User: The target is a protein containing a methylated-DNA-[protein]-cysteine S-methyltransferase DNA binding domain. The site spans its N-terminal strand, nearby loops and a helix.

Target: MAGYLISFPIPYFSNILKFVVYHESYIGEPTLTAPFTPSEIWYLLSRIPEGSVVTYGQLANMAGAPGYARVVGNILKQLPAGTDLPWHRVINGKGQISFPEGSSRYHLQILRLEQEGVVISSGKINLKNHQWHGE

Starting 78-residue minibinder: EILIELSPDPKARARQVRRLVQRFIEEGLEYLDFMERQLRKGTGLYTAEDIRRARRENDRQVRRLMRILRRLEREARQ

In silico complex, binder last:
Amino acid sequence: MAGYLISFPIPYFSNILKFVVYHESYIGEPTLTAPFTPSEIWYLLSRIPEGSVVTYGQLANMAGAPGYARVVGNILKQLPAGTDLPWHRVINGKGQISFPEGSSRYHLQILRLEQEGVVISSGKINLKNHQWHGE
Amino acid sequence: EILIELSPDPKARARQVRRLVQRFIEEGLEYLDFMERQLRKGTGLYTAEDIRRARRENDRQVRRLMRILRRLEREARQ
């Protein structure tokens, strides 16, 4: 294994102006049936420390609305790809990454969490070791 | 497609490829978001089929790059 050269695909976006258009697509449909706003979720998301994870249900609980994990997930899915908000620190209640295995978001979440020192095995994270409790 | 020279040191090589793969994924997702935004605006630049095709190809490349990265990371631990 001495291949010091690698053929690498050219990123689609490398030829385009490098700015992230954000905000309006960031705010999804009003969630009239939810007792929290997307901005409340964004705030809570921004508080998760590096190297820690939370579940979608945990974020819903922290926003005062137990049982609204699906709405939280929808809010996070609508974040633009270039966001600084740490969506990668949110996983499902089984300790698993919820994006389809093999998708770009699945792999990006793994890479970012690994860089933060989170141990991931087959898309699973040991919550005892990494779960933040919101204090 | 471009050729990139990798470090001869296995650990540095794995770190180098990891950064490249992460950047590739980030830029690909930003491009796909841009395409979806154009479709929603009705600019006519992309069809929904264009976006689905681009996403499938991007995911295929990401899976290939991740396999390469994981191989290099295993070799760096030896």
């Amino acid at each position: 294994m001495a291949g010091y050269l690698i053929s690498f695909p050219i990123p689609y976006f490398s030829n385009i102006l490098k700015f992230v258009v954000y905000h309006e697509s960031y705010i999804g449909e009003p969630t009239l049936t939810a007792p929290f706003t997307p901005s409340e979720i964004w705030y809570l998301l921004s508080r998760i420390p590096e190297g820690s994870v939370v579940t979608y249900g945990q974020l819903a609980n922290m926003a005062g609305a137990p049982g609204y994990a699906r709405v939280v997930g929808n809010i996070l899915k609508q974040l633009p790809a270039g966001t600084d908000l740490p969506w990668h620190r949110v996983i499902n209640g089984k300790g698993q990454i919820s994006f389809p295995e093999g998708s770009s978001r699945y792999h990006l979440q793994i890479l970012r969490l690994e860089q933060e020192g989170v141990v991931i095995s087959s898309g699973k994270i040991n919550l005892k070791n990494h779960q933040w409790h919101g204090e | 497609e471009i050729l990139i020279e990798l470090s001869p040191d296995p650990k540095a090589r794995a770190r180098q490829v990891r950064r490249l793969v992460q950047r590739f994924i980030e830029e690909g997702l930003e491009y796909l978001d841009f395409m979806e935004r154009q479709l929603r605006k009705g600019t006519g630049l992309y069809t929904a089929e264009d976006i689905r095709r681009a996403r499938r190809e991007n995911d295929r490349q990401v899976r290939r790059l991740m396999r390469i990265l994981r191989r290099l990371e295993r070799e760096a631990r030896q």

How do they fit together?

Advisor: All structures and outcomes here are computed, not measured. The binder's strand pairs with target Y4 to F8, while its two helices cover target F8, P9 and the stretch from S104 to E114. Each step alters the baseline, the best binder so far.

User: Binder I4 pairs backbones with target I6 and rests on F8; binder R71 has no steady contact. Are I4->L and R71->E likely to strengthen binding?

Advisor: No, probably neutral, so the baseline stays. Leucine keeps both contacts, apparently filling the same hydrophobic role, and E71 remains free.

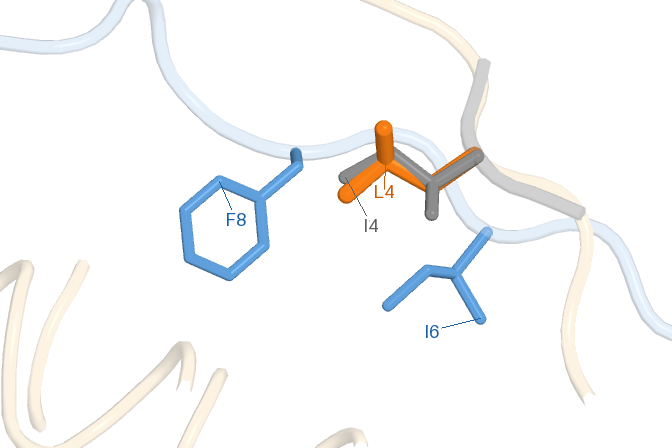
I4->L beside target I6 and F8, with the old side chain gray, the new orange and target residues blue. Only one of the repeated predictions is pictured each time, with dashes for its possible hydrogen bonds; the text goes by what most predictions agree on, which may be fewer bonds.

User: Binder L29 touches target S104 and R105; binder V62 touches target S104 and H107. Could L29->V and V62->L cost some grip?

Advisor: Yes, the predicted grip loosens, and both are dropped. No reliable pose emerges; side-chain shape may matter around target S104.

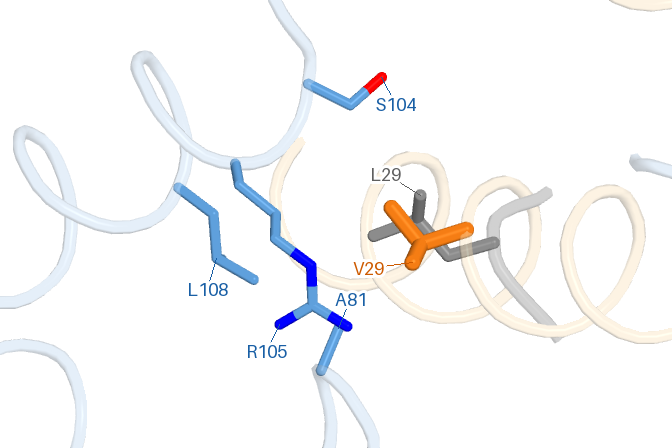
L29->V near target S104, R105 and L108.

User: In the binder's first helix, I25 meets target S104, H107 and L108, and E30 meets target A81 and G82. Would you expect I25->T and E30->I to loosen the hold?

Advisor: No, the modelled hold is about unchanged, and neither is kept. I30 meets the same loop. T25 loses target H107, perhaps offset by new hydrogen bonds elsewhere, to target Q115 and G102.

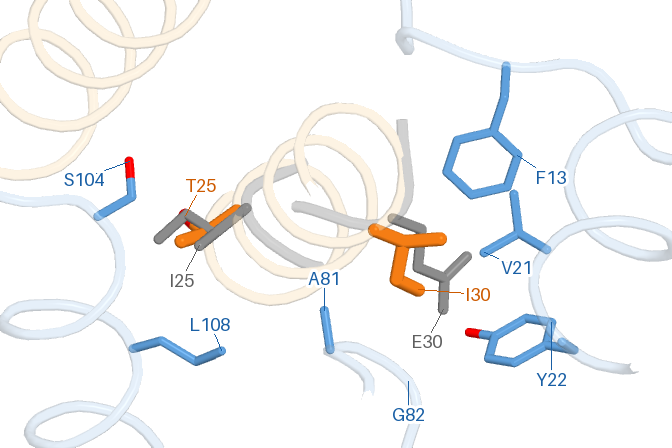
I25->T and E30->I with target A81, G82, S104 and L108.

User: Binder Y31 lies against target Y12, F13 and I16; binder D59 hydrogen-bonds to target S104. Are Y31->D and D59->E likely to strengthen binding?

Advisor: No, probably neutral; the baseline stands. D31 hydrogen-bonds to the backbone of target Y12 and F13, while the longer E59 only grazes target S104. Gain and loss may cancel.

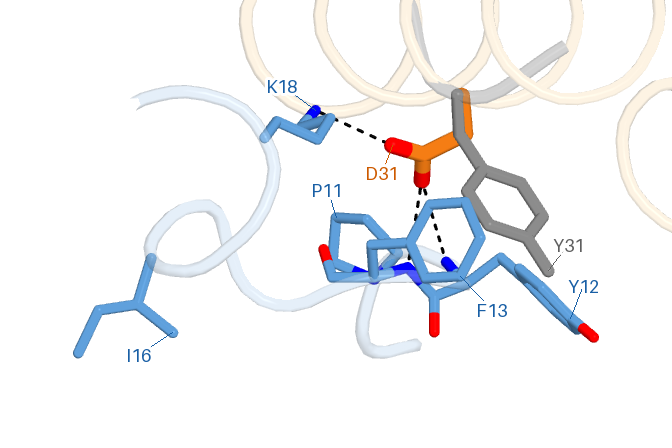
Y31->D beside target Y12, F13 and I16.

User: Binder D33 brushes target P80 and A81; binder R63 touches target G102. Could D33->L and R63->K cost some grip?

Advisor: Yes, the computed grip loosens, so both are discarded. Without a dependable pose, the cause is unclear.

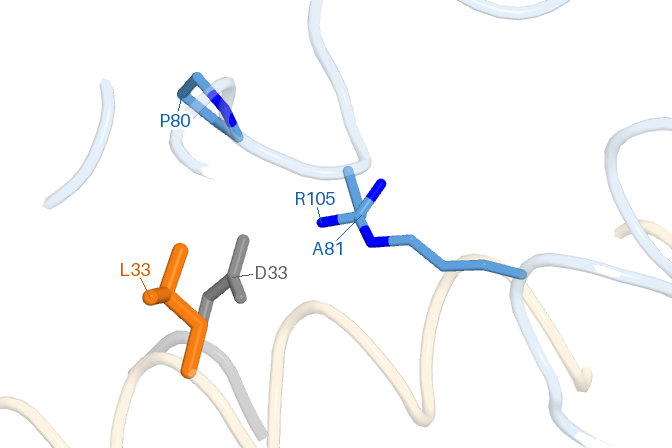
D33->L near target P80, A81 and R105.

User: Binder R37 grazes target V21; binder N58 hydrogen-bonds to target S104. Would you expect R37->E and N58->Q to loosen the hold?

Advisor: No, they are predicted to tighten it, and both enter the baseline. Binder R63 gains a hydrogen bond to target G102's backbone. Yet Q58 only skims target S104, and E37 sits near the like-charged target E24, so the contacts explain this poorly.

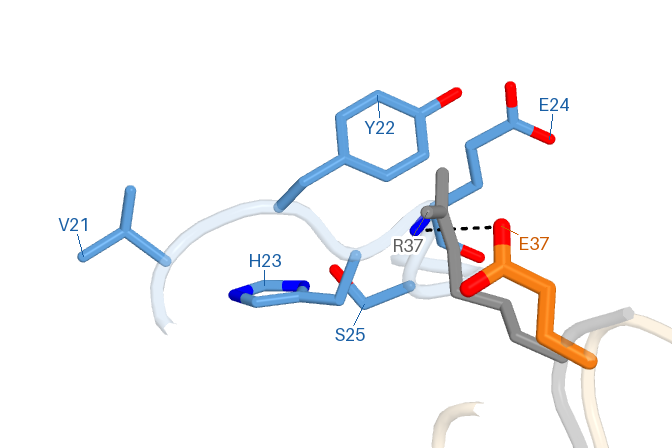
R37->E near target V21 and E24.

User: Binder I4 and L20 both touch target F8. Are I4->L and L20->V likely to strengthen binding?

Advisor: No, probably neutral, and neither carries forward. Both still reach target F8, which seems to accept similar aliphatic neighbours.

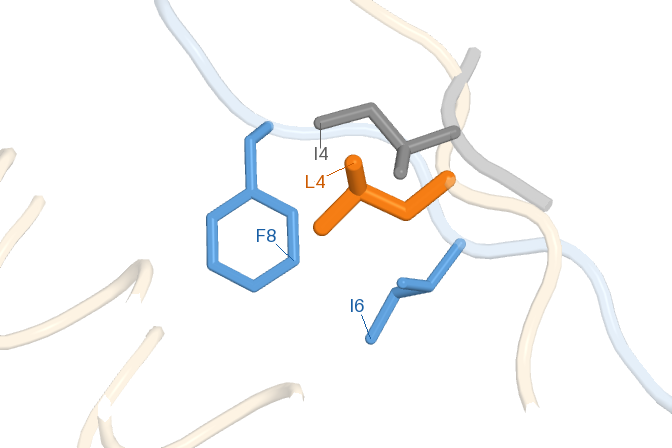
I4->L against target I6 and F8.

User: Binder R18 salt-bridges target E114 and hydrogen-bonds to L111's backbone. Binder D59 bonds to target S104's backbone and side chain. Could R18->A and D59->I cost some grip?

Advisor: Yes, the predicted grip loosens greatly; the baseline stays. No trustworthy pose remains. Neither new side chain can make those polar bonds, a plausible cause, though their shares are unknown.

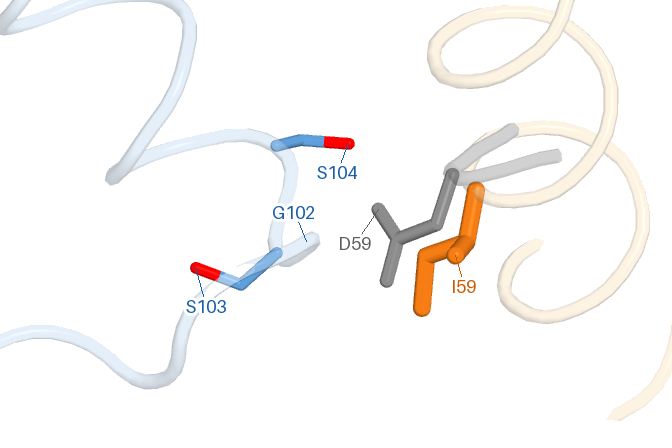
D59->I by target G102, S103 and S104.

User: Binder R18 holds target L111 and E114, while binder R23 has no steady partner. Would you expect R18->V and R23->W to loosen the hold?

Advisor: Yes, the modelled hold loosens, and both are dropped. V18 touches target Q115, and W23 reaches target F8 and P11. The added packing apparently cannot replace R18's polar bonds.

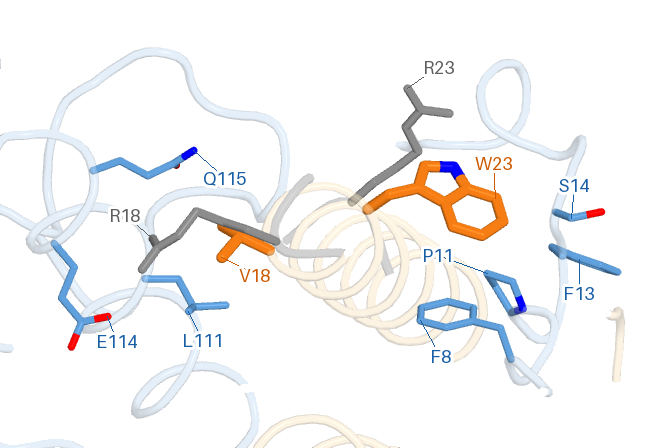
R18->V and R23->W with target F8, P11, E114 and Q115.

User: Binder Y31 now touches target Y12 and I16; binder R70, in the second helix, salt-bridges target E114. Are Y31->F and R70->E likely to strengthen binding?

Advisor: No, they probably weaken it sharply, so neither stays. F31 shifts to target F13 and L17, and E70 loses the bridge. Reversing a charge that faces glutamate plausibly hurts, as may removing tyrosine's hydroxyl.

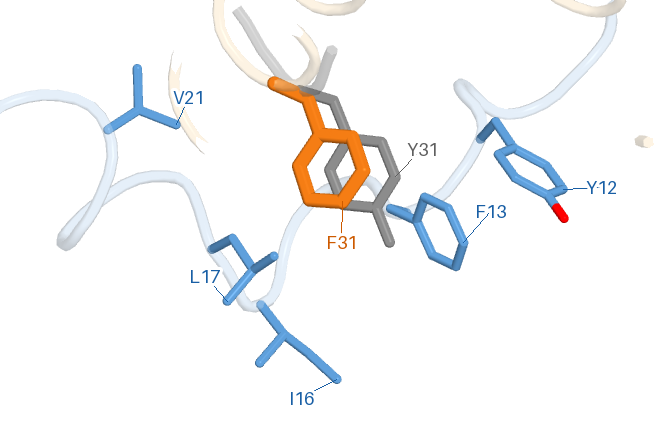
Y31->F among target Y12, F13, I16 and L17.

User: Binder Y31 has those same partners, and binder Q58 skims target S104. Could Y31->F with Q58->F cost some grip?

Advisor: Yes, the computed grip is far looser, and the baseline stands. F31 meets target F13 and F58 meets target S104. Binder I25, L29 and D59 lose contacts around that serine, suggesting crowding, though Y31->F may contribute too.

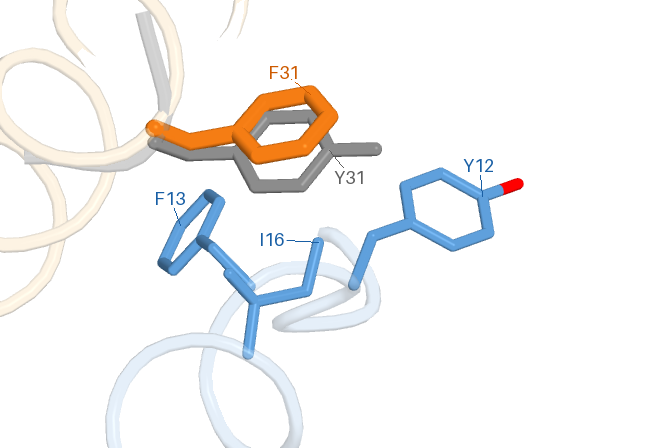
Y31->F with target Y12, F13 and I16.

User: Would you expect Y31->R alone, replacing the ring against target Y12 and I16, to loosen the hold?

Advisor: No, the predicted hold tightens, making this the baseline. R31 keeps target Y12 but leaves I16. This position may prefer a polar tip, which would fit the aspartate and phenylalanine steps, though no new bond accounts for the gain.

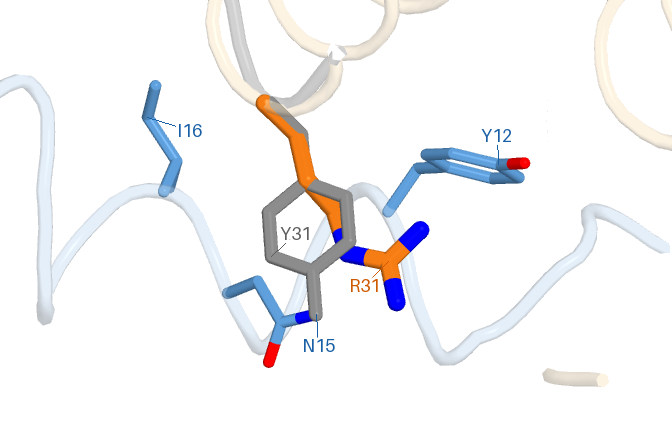
Y31->R beside target Y12, N15 and I16.

User: Binder S7, in a loop, brushes target Y4; binder L29 rests on target S104 and R105. Are S7->Q and L29->E likely to strengthen binding?

Advisor: No, they probably weaken it greatly, and both are discarded. Q7 has no steady partner. E29 salt-bridges target R105 and hydrogen-bonds to S104, but binder D59 and R63 lose hydrogen bonds to target S104 and G102. The new carboxylate may disrupt that network.

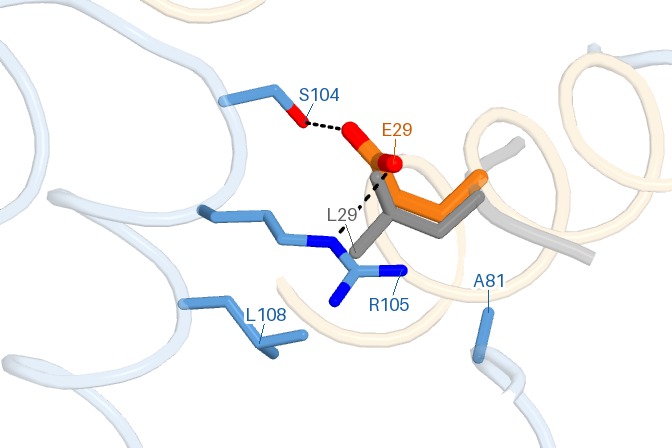
L29->E near target S104 and R105.

User: On the binder's strand, L3 touches target S7, and I4 meets target I6 and F8. Could L3->F and I4->L cost some grip?

Advisor: No, the modelled grip stays much as before, and neither is kept. The contacts persist, probably because backbone pairing does much of the work.

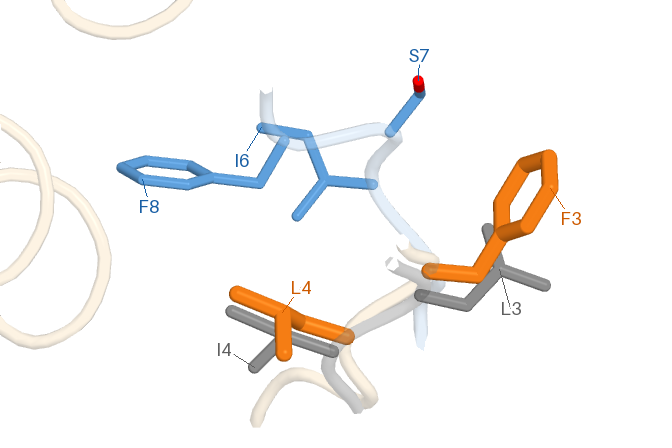
L3->F and I4->L along target I6, S7 and F8.

User: Binder I2 pairs backbones with target F8 and touches I10; binder L20 leans on target F8. Would you expect I2->L and L20->K to loosen the hold?

Advisor: No, it is predicted to tighten, and both join the baseline. Both keep their contacts, lysine presumably through its hydrocarbon stem. Binder V21 regains target F8, while binder R31 leaves target Y12. Packing around F8 may improve, but neither swap can be credited alone.

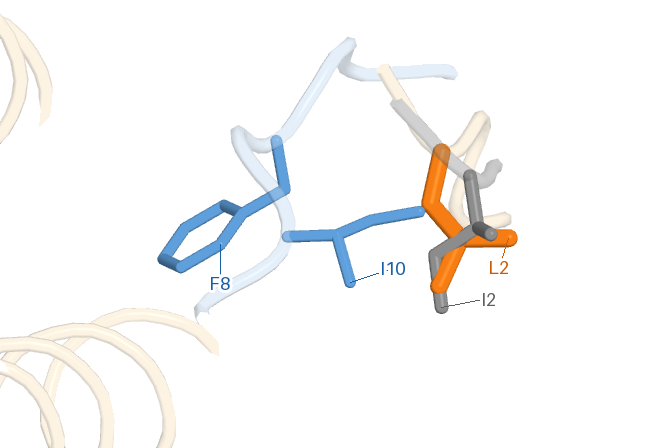
I2->L beside target F8 and I10.

User: Binder I4 still meets target I6 and F8; binder R13 rests on target Y4. Are I4->F and R13->Y likely to strengthen binding?

Advisor: No, probably neutral, so the baseline stays. Yet the pose shifts, neither new residue makes steady contact, and binder residues 1 to 3 lose contacts with the target strand. The contacts don't explain the even outcome.

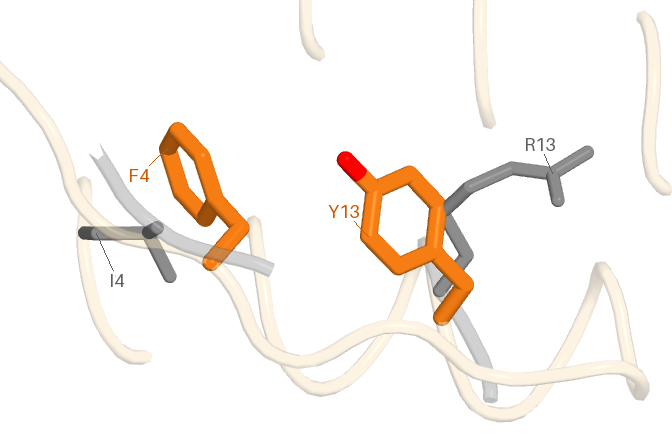
I4->F and R13->Y, with the old binder laid onto the new pose and no target residue close enough to draw.

User: Binder V62 sits against target S104 and H107. Could V62->Y cost some grip?

Advisor: Yes, the predicted grip loosens severely, and the swap is dropped. No credible pose appears. Tyrosine is probably too bulky here, consistent with the step that included leucine.

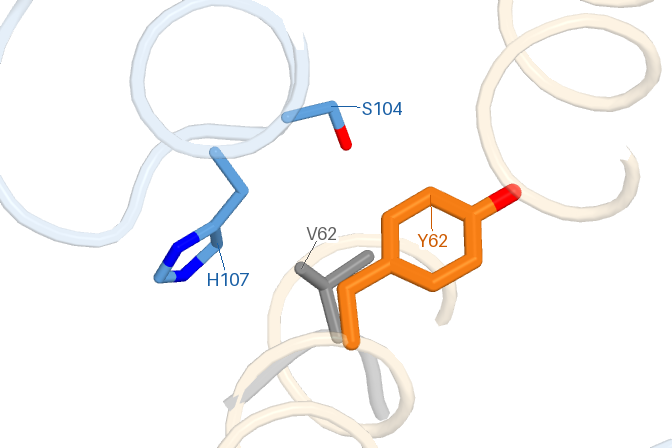
V62->Y against target S104 and H107.

User: Which design is best overall?

Advisor: The one carrying I2->L, L20->K, Y31->R, R37->E and N58->Q. Its predicted binding is far better than the start's, with a confidently modelled interface.

Final binder: ELLIELSPDPKARARQVRRKVQRFIEEGLERLDFMEEQLRKGTGLYTAEDIRRARREQDRQVRRLMRILRRLEREARQ

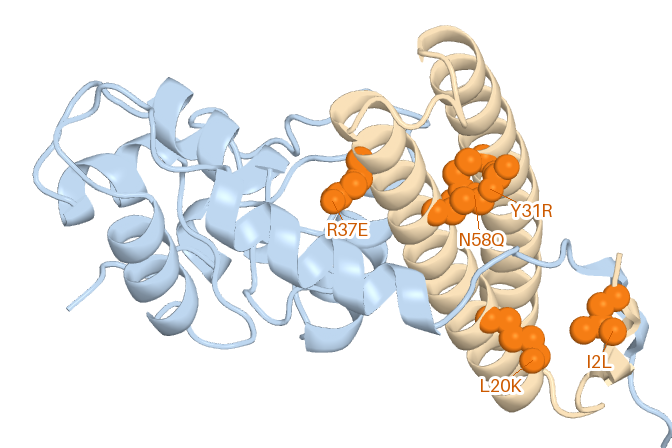
The final complex, with the target pale blue, the binder pale orange and side chains that differ from the start as orange spheres.

User: What does this target want from a binder?

Advisor: The predictions favor aliphatic binder residues at 2, 4 and 6, pairing backbones with target F8, I6 and Y4, and hydrocarbon from binder 20, 21, 24 and 65 around target F8 and P9. Near target S104 and H107, they favor binder aspartate at 59, leucine at 29 and compact valine at 62. They also favor binder arginines at 18 and 70 facing target E114, and at 31 beside target Y12 and F13.

They disfavor bulk at binder 62. On evidence from paired swaps only, they also argue against removing the polar bonds of binder 18, 59 or 70, placing glutamate at 29, or placing phenylalanine at 31 or 58.